Designing an antibody Fv against a Clostridiaceae nucleotidyltransferase family protein

The target is a nucleotidyltransferase family protein from Clostridiaceae: MQLINQLKEKRNEIHRIAKLYGVVKLCLFGSVVREEDNENSDVDFLVEFEEGRTLFDLIRLKQDLESLLNKPVDVVTEKSLHPLLREKIEIEAVQI

The starting heavy chain (HC) and light chain (LC), each numbered sequentially: VH: QVQLVQSGAEVKKPGESLKISCKGSGYTITDSFIGWVRQKPGKGLEWVGIIASSLGYIRYSPSFQGLVTFSADKSSSTAYLQWSSLQASDTAIYYCARDSEGLDGSVIIVWGQGTTVTVSS VL: QSVLTQPPSASGTPGQRVTISCSGGSSNIGGLYINWYQQLPATAPKLLIYNDNKRPSGVSDRFSGSKSGTSASLAISGLQSVDEADYFCAAFIVDRIYWLFGGGTKLTVL

All structures and changes in binding described here are predictions, not measurements.

1. What do HC S32I, F33M and Y57L do, when HC S32 grazes target F56, HC F33 covers target L55, F56 and I59, and HC Y57 leans on target I59? The mutant greatly underperforms in silico. It has no reliable pose, though removing two rings may weaken the hydrophobic fit.

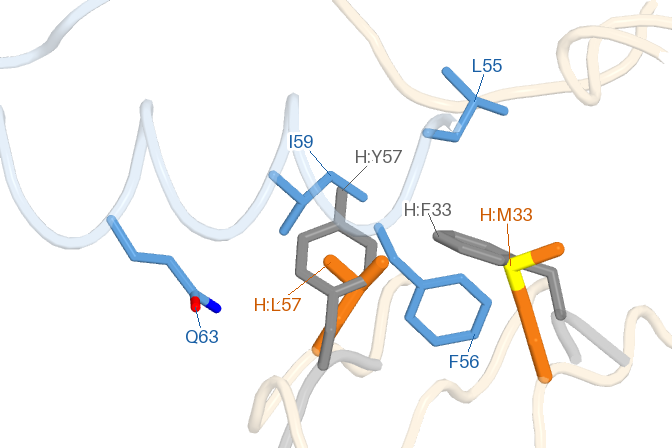
HC F33M and Y57L on the earlier pose, old side chains gray and new orange, with target L55, F56 and I59 blue. In every panel, a dashed line is a polar contact in that particular model; the text counts only contacts that most of the models share.

2. How do HC D31L, F33V and L55M fare, given that HC D31 brushes target F56, HC F33 covers target L55, F56 and I59, and HC L55 meets target F56, I59 and R60? The predicted loss is large. No dependable pose emerges, and no single swap can be blamed.

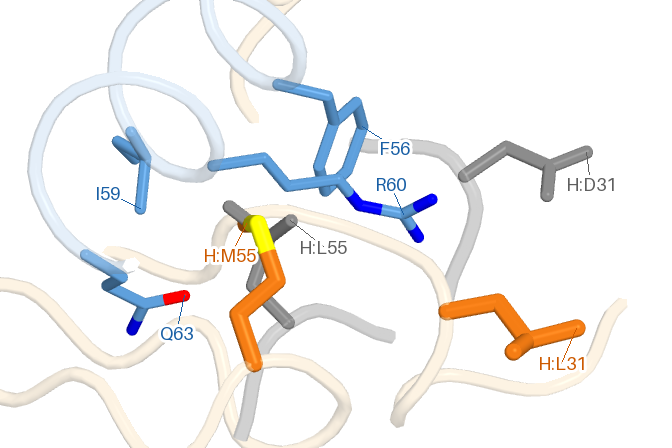
HC L55M and D31L near target F56, I59 and R60.

3. What about HC F33Y, HC Y57I and LC V94M, where both original rings touch target I59 and the valine touches target S80? This is a far poorer predicted binder. Its placement is too uncertain to reveal why.

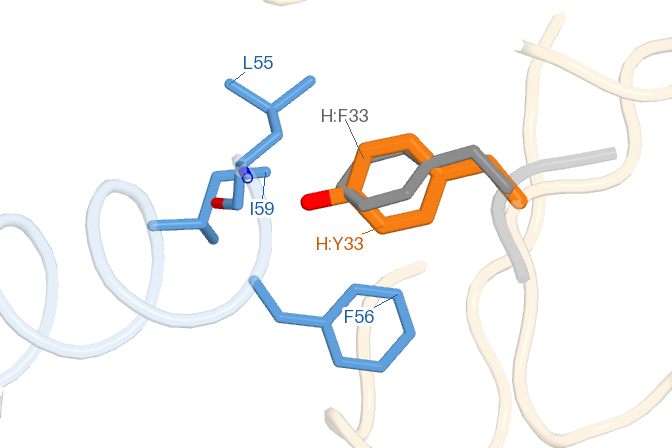
HC F33Y beside target L55, F56 and I59.

4. What follows from HC F33L, A52Y and S106H with LC I97W, whose original residues all touch or skim the target's L55, F56 and I59 patch? Predicted binding is essentially unchanged, so the parent sequence stays. HC Y52, HC H106 and LC W97 add packing there, but HC L33 retains only target L55, and HC E101 loses its backbone hydrogen bond to that residue. Gains and losses may cancel.

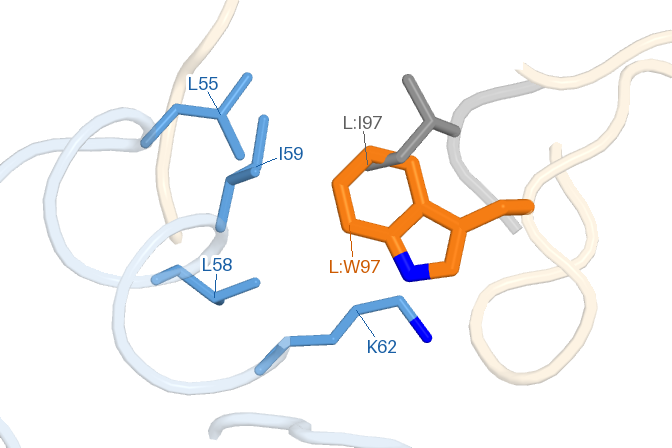
LC I97W with target L55, L58, I59 and K62.

5. HC S32 and S54 skim target F56, and LC D95 sits near the similarly charged target D74, so what do HC S32L, HC S54F and LC D95Y bring? They are expected to reduce affinity. HC F54 meets target F56 and LC Y95 meets target D74 and V76, but HC L103 loses target L55, which may outweigh those additions.

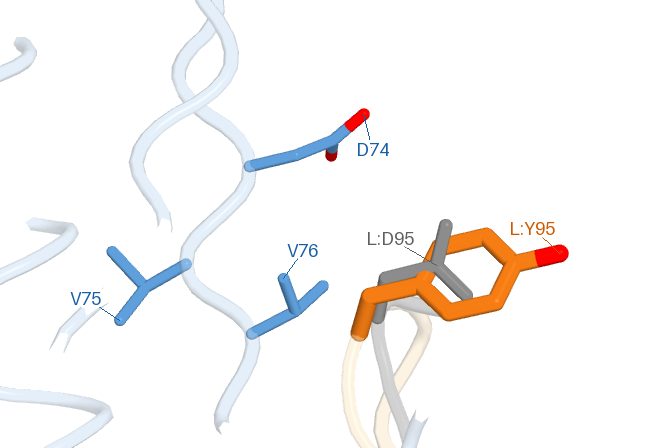
LC D95Y beside target D74, V75 and V76.

6. What comes of HC F33R, HC L103H and LC D52S, replacing a ring against target F56, a leucine nestled among target F49, R53, T54, L55 and L58, and a hydrogen bond to target H82? The swaps are predicted to destabilize the complex severely. The pose is unresolved, but polar side chains probably suit these greasy surfaces poorly.

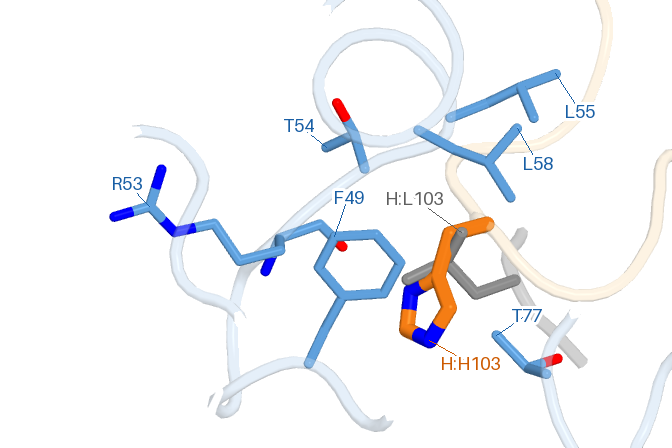
HC L103H among target F49, R53, T54, L55 and L58.

7. How do HC F33L, HC G102E and LC Y33H compare, when HC F33 covers target L55, F56 and I59, HC G102 grazes target L55, and LC Y33 rests on target L81 and H82? The mutant outperforms in silico and becomes the parent sequence. HC A52 now meets target F56, yet HC L33 and E102 make only glancing contact and LC H33 has no stable partner. These contacts do not readily explain the gain.

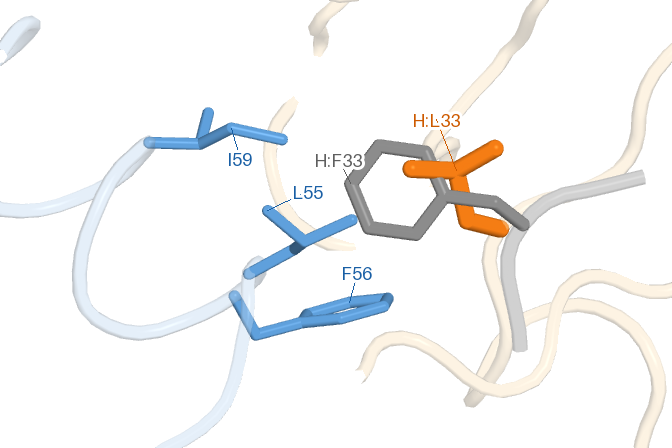
HC F33L with target L55, F56 and I59.

8. What happens with HC A52G, D99P and E101W plus LC D95G? Beforehand, HC A52 and E101 touch target F56, HC D99 skims target L55, HC E101 hydrogen-bonds to that leucine's backbone, and LC D95 meets target V76. The result is a predicted loss. The pose shifts, and HC W101 takes over target F49 and T54 from HC L103 without keeping the backbone bond, suggesting that the bulky ring displaces a useful anchor.

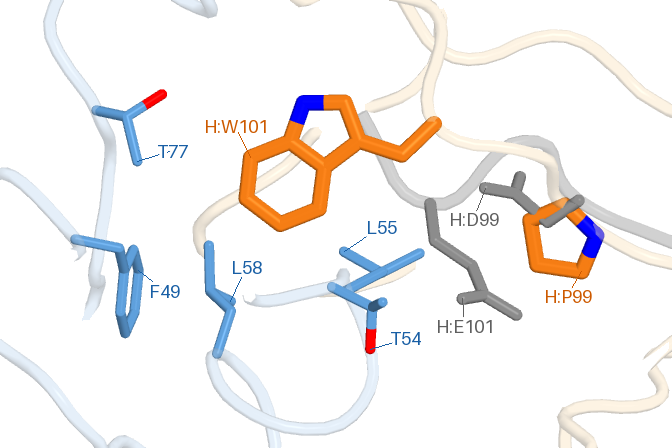
HC E101W and D99P near target F49, T54 and L55, with the old binder laid onto the new pose.

9. What do HC Y57F, L103A and S106L with LC I29V yield? The original tyrosine touches target I59, the leucine fills the site around target F49, and the serine and isoleucine graze target L55 and H82, respectively. Affinity is expected to fall sharply. HC F57 keeps its contact and HC L106 reaches target L55, but HC A103 loses target R53, L55 and L58, probably being too short.

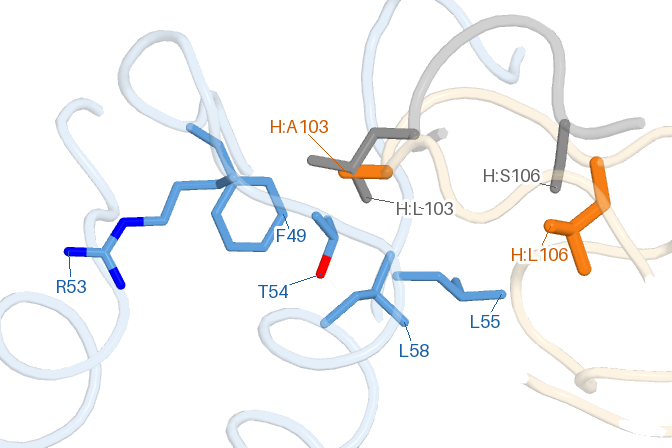
HC L103A and S106L with target F49, R53, L55 and L58.

10. And HC L33W, L55G and L103I, where the leucines respectively skim target F56, lie across target F56, I59 and R60, and fill the site around target F49? This mutant underperforms badly in silico, with no trustworthy pose. Crowding at HC 33 or lost packing at HC 55 could contribute, but neither is isolated.

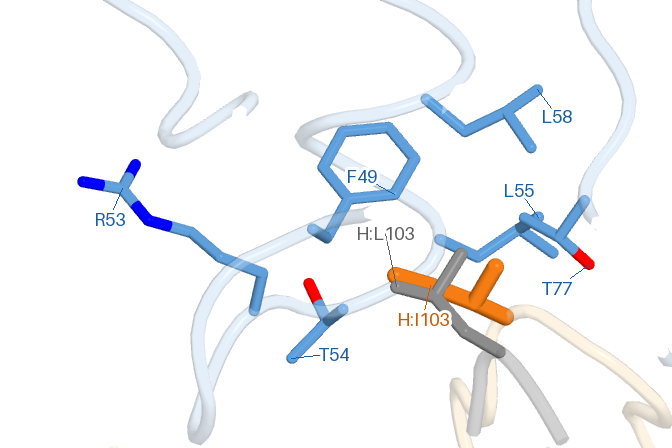
HC L103I among target F49, R53, T54 and L55.

11. What changes with HC D99V, LC D52N and LC F92W, when HC D99 brushes target L55, LC F92 presses against it, and LC D52 has no lasting contact? Predicted affinity holds level, and the parent sequence is kept. LC W92 still meets target L55 and the other two stay clear, so the larger ring seems tolerated.

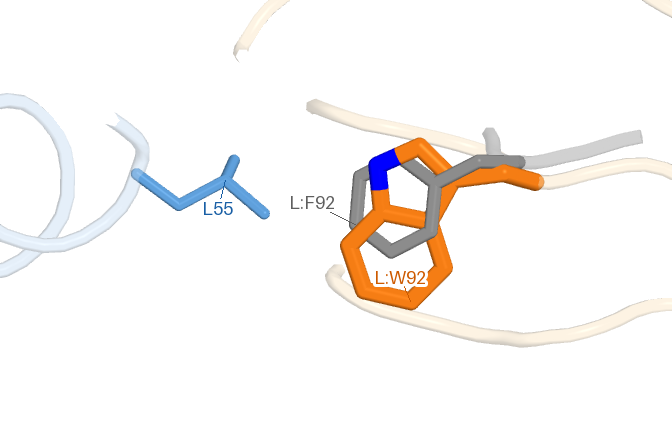
LC F92W beside target L55.

12. How does the complex respond to HC S32I, L55F and Y57G, where the serine grazes target F56, the leucine spans target F56, I59 and R60, and the tyrosine touches target I59? It is predicted to be strongly destabilized. Without a credible pose, lost packing around target I59 is only a possible cause.

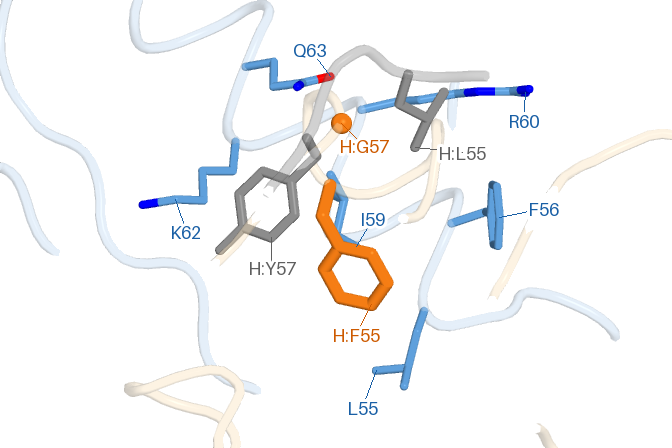
HC L55F and Y57G on the earlier pose, near target F56, I59 and R60.

13. What about HC S54D with LC V94T and D95G, whose original residues skim target F56, touch target S80 and touch target V76, respectively? The mutant performs comparably in silico and is not carried forward. LC T94 keeps target S80, LC G95 makes faint contacts and HC D54 has none that persist, suggesting tolerant positions.

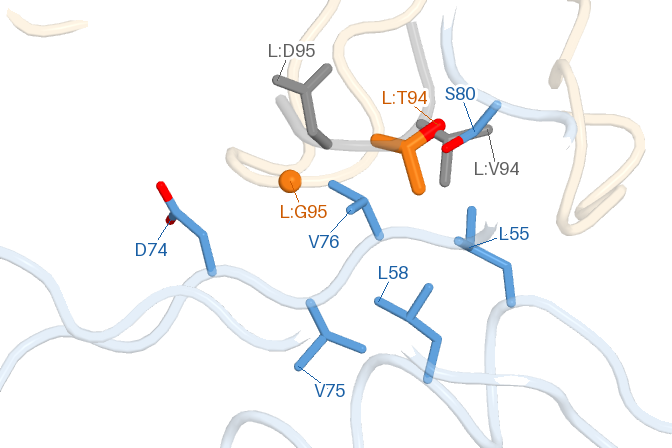
LC D95G and V94T near target D74, V76 and S80.

14. What if HC L55F and Y57G, both at residues touching target I59, accompany LC G30V, at a glycine grazing target H82 and P83? A much poorer predicted binder results. LC V30 remains marginal, both HC positions lose target I59, and the backbone hydrogen bond from HC 55 to target Q63 disappears. A loosened hold on this helix is the likely reason.

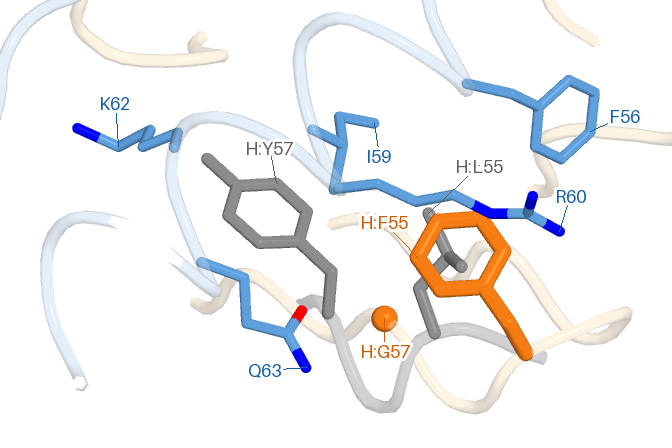
HC L55F and Y57G with target F56, I59, R60 and Q63.

15. How do HC Y57F, L103I and V107A fare, when the tyrosine touches target I59, the leucine fills the site around target F49, and the valine has no regular partner? They are expected to enhance affinity and join the parent sequence. HC F57 keeps target I59, HC I103 keeps target F49, R53, T54 and L55 but not L58, and HC A107 stays clear. Similar size and hydrophobicity probably preserve the fit, though no new contact explains the gain.

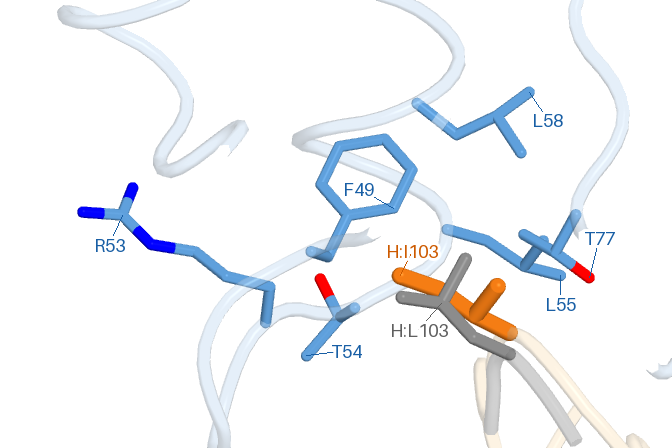
HC L103I with target F49, R53, T54, L55 and L58.

16. What results from HC A52V and D99L with LC D52N and K54Q, where HC A52 touches target F56, HC D99 skims target L55, and neither LC residue holds a contact? The swaps are predicted to stabilize the complex, and all enter the parent sequence. Only HC V52 among them touches the target, still at F56. HC L33 gains target F56 and HC E101 gains target T54, perhaps reflecting better seated loops.

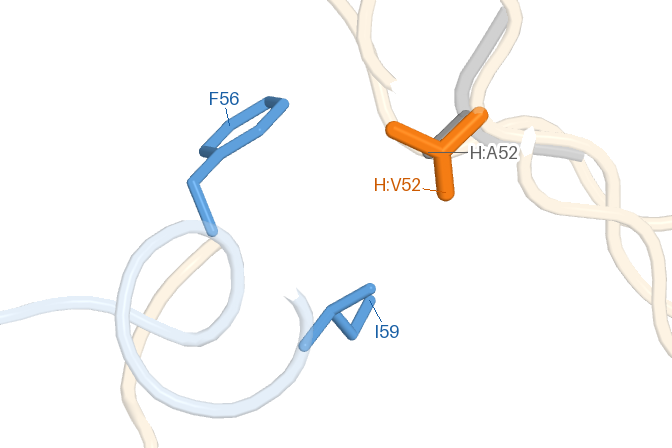
HC A52V beside target F56 and I59.

17. What do HC V52D, HC E101D and LC D95S do, when both HC residues touch target F56 and LC D95 lies by target D74 and V76? The predicted loss is large. HC D52 forms a salt bridge with target R60 and the LC S95 backbone bonds to target K62. However, HC D101 loses target F56, HC L55 loses target I59 and Q63, and HC I103 loses target L55. A charge against target F56 may disturb more than its salt bridge repays.

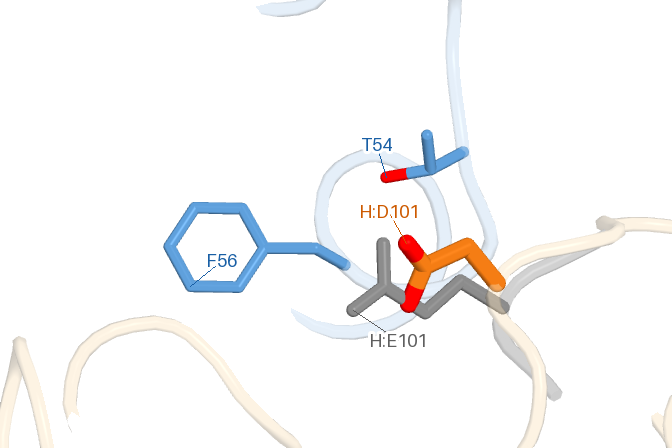
HC E101D with target T54 and F56.

The best design is mutant 16, a far better predicted binder than the start, carrying HC F33L, A52V, Y57F, D99L, G102E, L103I and V107A with LC Y33H, D52N and K54Q: VH: QVQLVQSGAEVKKPGESLKISCKGSGYTITDSLIGWVRQKPGKGLEWVGIIVSSLGFIRYSPSFQGLVTFSADKSSSTAYLQWSSLQASDTAIYYCARLSEEIDGSAIIVWGQGTTVTVSS VL: QSVLTQPPSASGTPGQRVTISCSGGSSNIGGLHINWYQQLPATAPKLLIYNNNQRPSGVSDRFSGSKSGTSASLAISGLQSVDEADYFCAAFIVDRIYWLFGGGTKLTVL

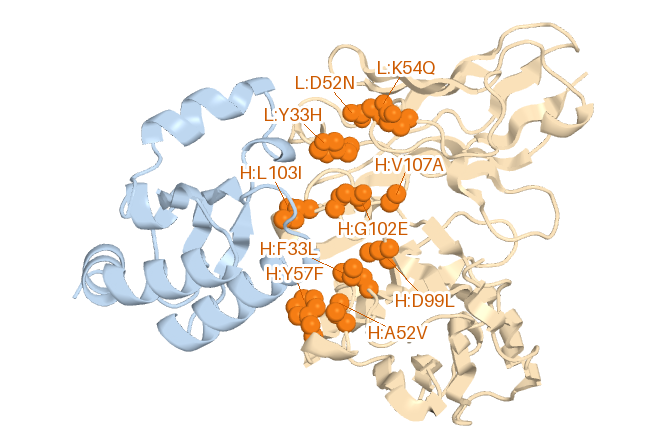
The final complex, target pale blue and binder pale orange, with side chains changed from the start as orange spheres.

The predictions favor hydrophobic cover for the target helix bearing L55, F56 and I59: leucines at HC 33 and 55, a compact valine at HC 52, and aromatic rings at HC 57 and LC 92. They also favor isoleucine or leucine at HC 103, against target F49, R53, T54 and L55, and backbone hydrogen bonds from HC E101 to target L55 and from HC L55 to target Q63. LC 94 and 95 appear more forgiving.

The predictions disfavor mutants that remove the HC 57 ring, put alanine or histidine at HC 103, place tryptophan at HC 101, or bring charge to HC 33 or 52. Because the swaps always come in groups, each of these preferences is an inference.